The target was the HTH LytTR-type domain-containing protein from *Jiulongibacter sediminis*, and the sequence used may be only one domain of it. LytTR domains are best known as DNA-binding modules of bacterial transcription regulators.

Target sequence: MRNSNTLKNPEFRKRPFEMIHVGSRTELLPSEIVLISADISYSYIHLNDGRKLLVSTNIQKLQERLLGIKEMVRVHRSHMINVKYLKTFDEKRAALKNNLSCPISRRKKINLENALNN

The binder was a nanobody, a single antibody domain that holds its target mainly through three loops, CDR1, CDR2 and CDR3.

Starting nanobody sequence: QVKLEESGGGLVQAGRSLRLSCAASEHLFNAPSLGWFRQAPGKERESVAVIKRVGGRTSYADSVKGRFTISRDNAKKTLYLQMNSLKPEDTAVYYCAAILGLVDPEYSWGQGTQVTVSS

Here is the predicted structure of the unmutated complex.
């Protein structure tokens, strides 16, 4: 029973197998994503290389596909961030790579704090 | 509008103590981590101590464990390094840093304060 921690597989955790579908036949590694912002029923995905994709998958579904990716955090009803690209934050906003920023809702601030406490 | 400013450096005899302070702007003080780094002449800058903003977990270089303590005062927006039992090999310029990001972080540095430990 002590071997349950051997399920981690360190080489596998280097992210080649964690691609997610984001719509429009596009797959991304979570490590490519800086910020997801909702636009009505669509989502914008801001990538670490500076590109901005518009996808038909809404932010709620993207969040569901990203379950288990500890660095991906819902911080606002309209925004999800990759904490690996978080530069700084206060009670109201997060500043991210590529001069991006987003609001942090009072209700979802705990999600960010939990992710950073890992 | 915003800098990290170290103070408290100086010349001190081996075996004695020194406390470094770093005044930080709110923006930089709110970084995910803050740290102290040092650079001796002719050497690369090295991590000395880091403190996480959330949860307050600390980490130390092996060479300073048990002798140095990093702490932060949120009301004063100040980072501290208490350096006890100083040794000549601790001689370096000490830098306060805001560590912006978790993976491939960007560093914001102070100007540094000289610590010289004489035998």
């Amino acid at each position: 029973m002590r071997n349950s921690n051997t399920l981690k597989n360190p080489e596998f955790r280097k992210r080649p197998f964690e691609m997610i579908h984001v719509g429009s036949r596009t797959e991304l590694l979570p490590s490519e994503i800086v910020l997801i912002s909702a636009d009505i029923s669509y989502s914008y995905i801001h990538l670490n290389d500076g590109r901005k994709l518009l996808v038909s998958t809404n932010i709620q579904k993207l969040q569901e596909r990203l379950l288990g990716i500890k660095e991906m955090v819902r911080v606002h009803r309209s925004h999800m961030i990759n904490v690996k690209y978080l530069k700084t934050f206060d009670e109201k906003r997060a500043a991210l790579k590529n001069n991006l920023s987003c609001p942090i809702s009072r209700r979802k601030k705990i999600n960010l704090e939990n992710a950073l406490n890992n | 509008q915003v800098k990290l400013e170290e103070s408290g450096g100086g010349l001190v005899q081996a075996g004695r103590s020194l406390r470094l302070s770093c005044a930080a702007s709110e923006h930089l003080f709110n970084a995910p981590s803050l740290g102290w780094f040092r650079q001796a002449p002719g050497k690369e800058r090295e991590s000395v101590a880091v403190i996480k903003r959330v949860g307050g977990r600390t980490s130390y270089a092996d060479s300073v464990k048990g002798r140095f303590t990093i702490s932060r005062d949120n009301a004063k927006k100040t980072l501290y390094l208490q350096m006890n039992s100083l040794k000549p090999e601790d001689t370096a310029v000490y830098y306060c840093a805001a560590i912006l990001g978790l993976v491939d972080p960007e560093y914001s540095w102070g100007q540094g304060t000289q610590v010289t430990v004489s035998s």

Residues in both chains are numbered sequentially along the sequence shown, not by an antibody scheme. No laboratory measurements were made: the structures, the contacts and every statement about binding are computational predictions.

In the modelled complex, the starting design sat against a target stretch running from V83 to F89, and reached across to a helix carrying E113 and L116. In CDR1, the backbones of H27, N30 and A31 hydrogen-bonded to T88, and H27 also packed against it. In CDR2, the R53 side chain hydrogen-bonded to the backbone of F89 and lay against that residue, while V54 packed on E113, L116 and N117. In CDR3, L100 packed on K87, G101 paired backbone to backbone with L86, L102 covered V83 and K84, V103 rested on K84, and E106 formed a salt bridge with K87. Each design below was compared with the current lead, which at the outset was this starting nanobody.

The first design combined R53L, G55N and L102M. R53 supplied the hydrogen bond to F89, G55 made only slight contact with N117, and L102 packed on V83 and K84. By the model, this design was much less likely to bind, and the starting nanobody remained the lead. No reliable placement on the target emerged, so new contacts could not be read. Leucine at 53 cannot make arginine's hydrogen bond, which may have contributed, but the three effects were not separated.

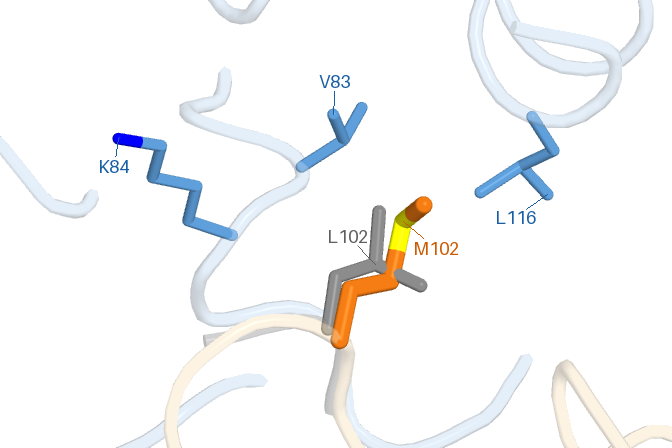
L102M in close-up, with the old side chain in gray, the new one in orange and target residues V83, K84 and L116 in blue. Only one of the repeated predictions is pictured each time, with dashes for its possible hydrogen bonds; the text follows the consensus of the predictions, so the two can differ.

The next design carried N30L, K52I and G101W. N30 used its backbone to bond T88, K52 grazed N118, and G101 paired with the backbone of L86. The modelled interaction became far weaker, and the lead did not change. Again the model settled on no trustworthy pose. Tryptophan is vastly larger than glycine and may have been hard to fit at 101, though either of the other edits could also have done harm.

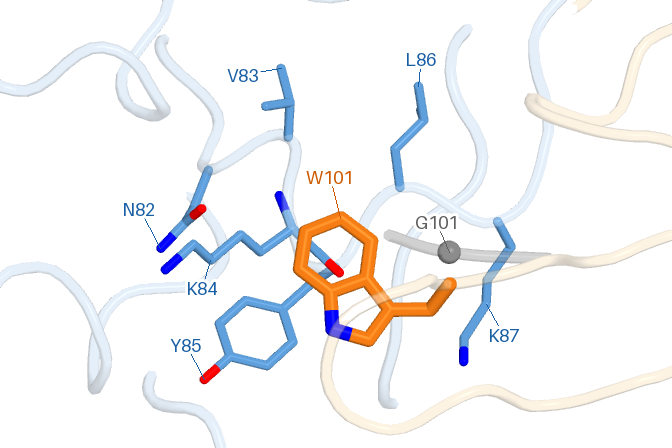
G101W laid onto the earlier design's pose, near target residues N82, V83, K84, Y85, L86 and K87.

L100A was then tested alone. L100 packed on K87, where a leucine can lie along the nonpolar part of the lysine chain. Computed binding went down sharply, and the edit was not kept. The predicted complex lost its definition. Alanine keeps the nonpolar character but offers much less surface, so lost packing is the likely cause.

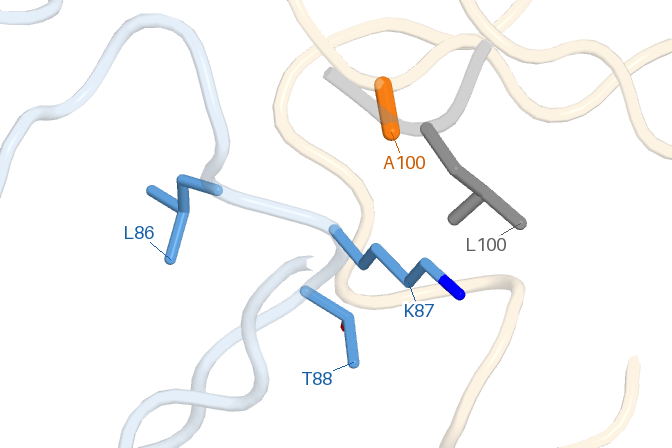
L100A in close-up, with target residues L86, K87 and T88.

G55P, also a single edit, replaced a glycine that only brushed N117. It was predicted to diminish binding, by a plain rather than a large margin, and the lead stood. The pose was too uncertain to show what P55 touched. Proline is more rigid than glycine, which may not have suited the loop in this setting.

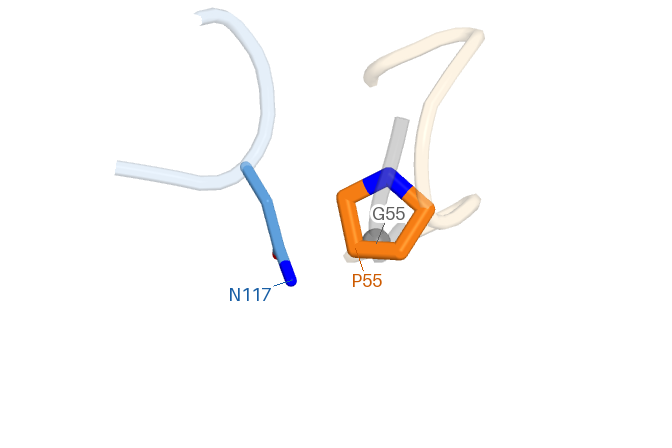
G55P in close-up, with target residue N117.

L102H put a polar ring where L102 had packed on V83 and K84. The design was much less likely to bind, by the model, so leucine stayed. No dependable set of contacts replaced the old ones. Histidine is more polar than leucine, a probable disadvantage beside V83, and it can carry positive charge, which would be unwelcome near K84.

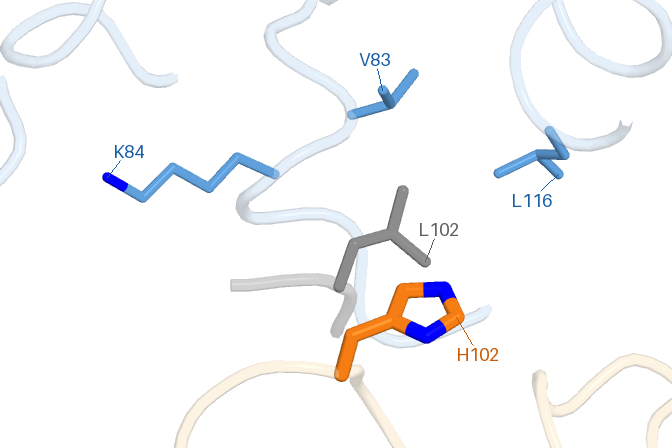
L102H in close-up, with target residues V83, K84 and L116.

Another design joined N30Y, G55H and L102F. The residues replaced were N30, with its backbone bond to T88; G55, at the edge of N117; and L102, on V83 and K84. Computed binding fell a long way, and none of the three edits was carried forward. The model could not place the binder with confidence. Two aromatic rings and a histidine added considerable bulk, but this design alone could not show which edit mattered.

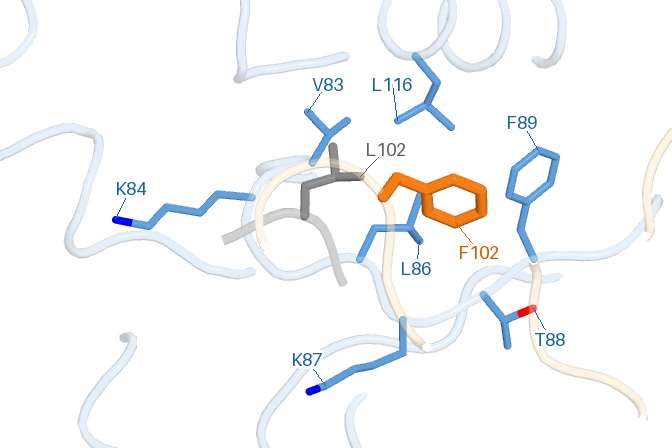
L102F in close-up, from the design that also carried N30Y and G55H, with target residues V83, K84, L86, K87, T88, F89 and L116.

N30Y returned alongside K52N and R53L. In the lead, N30 bonded T88 through its backbone, K52 lightly touched N118, and R53 held F89 by both a hydrogen bond and packing. The modelled interaction was again greatly weakened, and the lead was retained. Its contacts could not be assigned. Loss of the arginine's hydrogen bond is a reasonable suspect, as in the earlier design with R53L, but in neither case was that edit isolated.

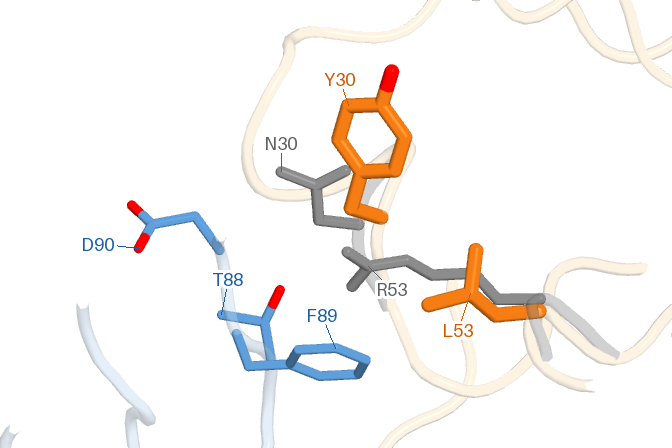
N30Y and R53L laid onto the earlier design's pose, with target residues T88, F89 and D90.

L102F was next made by itself, once more replacing the leucine that packed on V83 and K84. This single edit was predicted to diminish binding severely, and L102 was kept. The binding pose was lost here too. Phenylalanine is nonpolar like leucine, so its bulkier, flat ring is the more likely problem. The edit was therefore damaging enough on its own, although what N30Y and G55H had added to the earlier combination remained unknown.

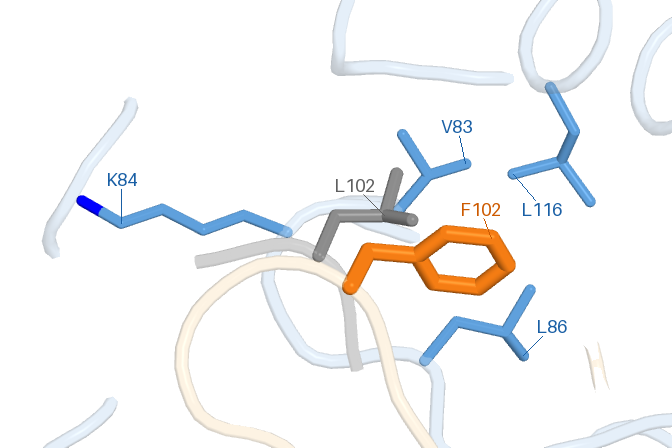
L102F as a single edit, with target residues V83, K84, L86 and L116.

The following design combined G55V, L100I and G101D. G55 touched N117 only lightly, L100 packed on K87, and G101 shared a backbone hydrogen bond with L86. By the model, the design was far less likely to bind, and it was set aside. No firm pose was available to explain the result. Isoleucine is close to leucine in size and polarity, whereas aspartate brings a charge to a position that had no side chain; that may have been costly, but the combination leaves the matter open.

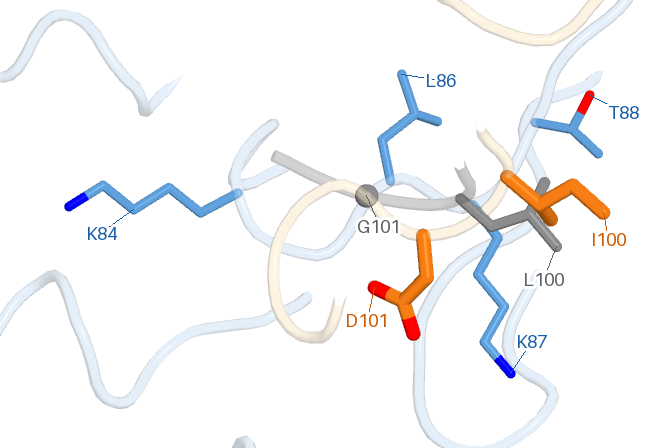
L100I and G101D in close-up, with target residues K84, L86, K87 and T88.

P32L changed a CDR1 proline that had only skimmed L86, K87 and T88. The modelled interaction got stronger, and P32L was carried forward in the new current lead. L32 packed on L86, F89 and L116, and V54 gained contact with F89. The backbone bonds from H27, N30 and A31 to T88 disappeared, so the gain came with a cost. A larger nonpolar side chain facing a largely nonpolar patch is the likely reason for the balance.

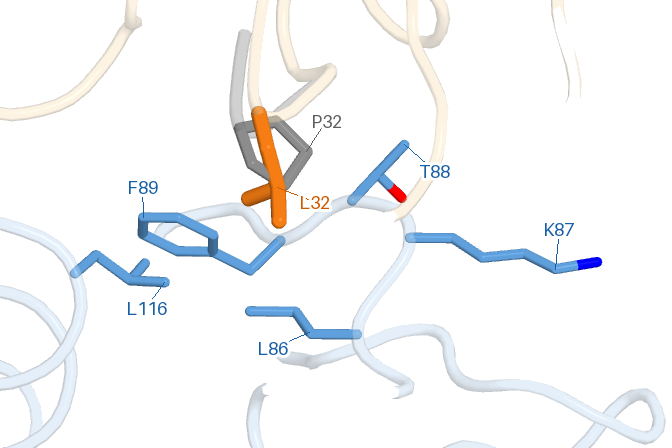
P32L in close-up, with target residues L86, K87, T88, F89 and L116.

On this new lead, G55P was tried again; G55 still made only marginal contact with N117. Computed binding was essentially unchanged, and the lead was left as it was. P55 now packed on N117 and N30 gained packing on F89, but V54 lost its contact with N117. The gains and the loss may have offset one another.

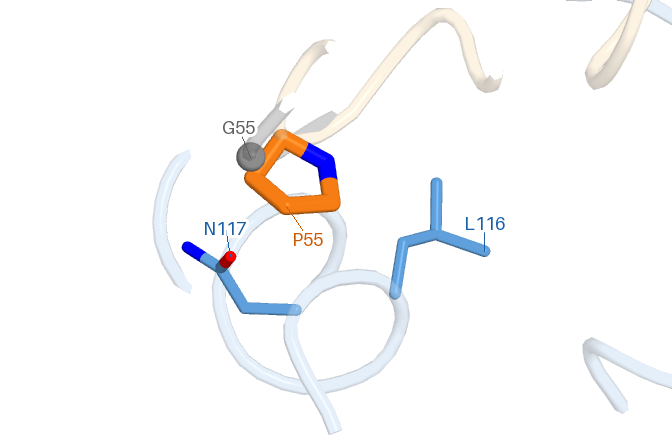
G55P in close-up, made on the lead carrying L32, with target residues L116 and N117.

E106K reversed the charge of the residue that formed a salt bridge with K87. The design was less likely to bind, by the model, and E106 was kept. K106 held no lasting contact with the target, while H27 lost its packing on T88 and L102 its packing on K84. Two positive charges repel, which readily accounts for the lost salt bridge.

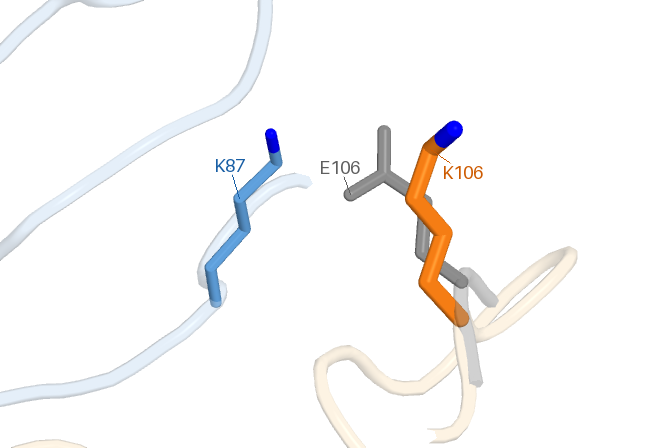
E106K in close-up, with target residue K87.

A31S exchanged one small residue for another at a site that now only glanced against K87 and T88. It was predicted to diminish binding strongly, and A31 stayed. The pose became unreliable. Serine adds a polar hydroxyl, but the known contacts do not explain so large an effect from so modest an edit.

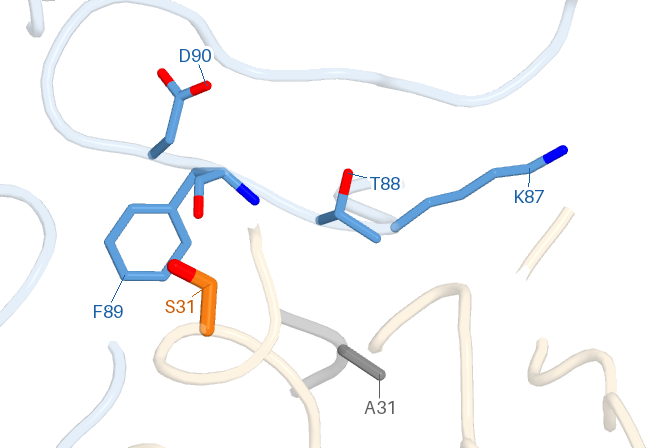
A31S laid onto the earlier design's pose, with target residues K87, T88, F89 and D90.

A further design made L32I, G55P and G101L together. L32 packed on L86, F89 and L116; G55 barely met N117; and G101 lay close to L86 and K87 without firm contact. The modelled interaction became much stronger, and all three edits were carried into the current lead. I32 packed on L86 and F89 and paired with the backbone of K87, P55 packed on N117, and L101 packed on Y85 and K87 while bonding to the backbone of L86. I32 gave up L116, and V54 gave up F89. Added nonpolar contact probably helped, but the gain belongs to the set, not to any one edit.

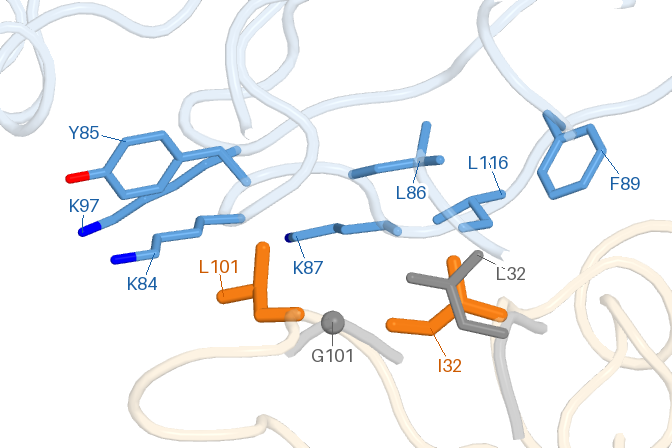
L32I and G101L in close-up, with target residues K84, Y85, L86, K87, F89, K97 and L116.

R53Y then replaced the arginine that packed on F89 and hydrogen-bonded to its backbone. Computed binding went down, and R53 was retained. Y53 still packed on F89 but no longer made the hydrogen bond; I32 lost its packing on F89, while V54 gained some there. An aromatic ring could supply packing, but apparently not enough to make up for the lost polar contact.

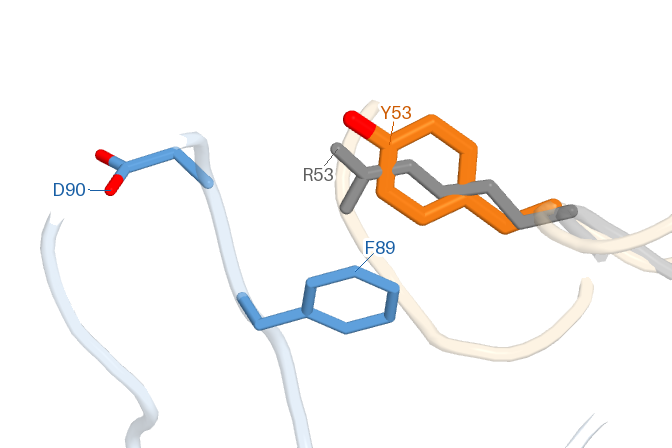
R53Y in close-up, with target residues F89 and D90.

N30S, P55R and L100V were combined on the same lead. N30 packed on F89 and paired with its backbone, P55 packed on N117, and L100 packed on K87. This design was far less likely to bind, by the model, and was not adopted. No confident arrangement remained to compare. Valine offers less nonpolar surface than leucine, a possible weakness at 100, but the three contributions cannot be told apart.

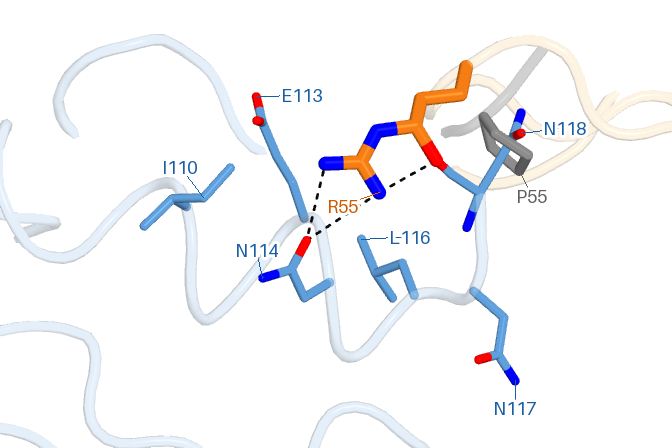
P55R in close-up, with target residues I110, E113, N114, L116, N117 and N118.

The best design overall was therefore the one that introduced I32, P55 and L101 together. It was predicted to bind far better than the starting nanobody, with a confidently modelled interface.

Final nanobody sequence: QVKLEESGGGLVQAGRSLRLSCAASEHLFNAISLGWFRQAPGKERESVAVIKRVPGRTSYADSVKGRFTISRDNAKKTLYLQMNSLKPEDTAVYYCAAILLLVDPEYSWGQGTQVTVSS

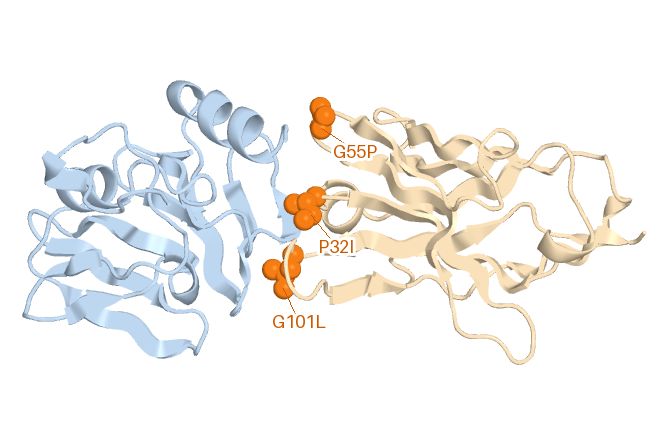
The whole final complex, with the target in pale blue, the binder in pale orange and the side chains that differ from the start as orange spheres.

Taken together, the predictions favor a binder that covers the V83 to F89 stretch with nonpolar side chains and secures it with a few well-placed polar contacts. Position 32 wants a medium-sized nonpolar residue: leucine improved on proline when tested alone, and isoleucine served in the stronger combination. Leucine is favored at 102, where histidine and phenylalanine each failed alone; methionine failed only in company. At 100, leucine is also preferred, since alanine alone was too small, while isoleucine and valine were never isolated. R53 should keep its hydrogen bond to the backbone of F89, which tyrosine did not replace, and E106 should keep its negative charge opposite K87.

Other positions call for more caution. Leucine at 101 worked within the best combination, whereas tryptophan and aspartate appeared only in failed ones. P55 depended on its surroundings: harmful on the starting design, neutral once L32 was present, and part of the later gain. A31 is best left alone, though the reason is unclear, and edits at N30 and K52 were never separated from others. Above all, the predictions advise against placing positive charge opposite K87, trimming the leucine at 100, or trading the leucine at 102 for a ring.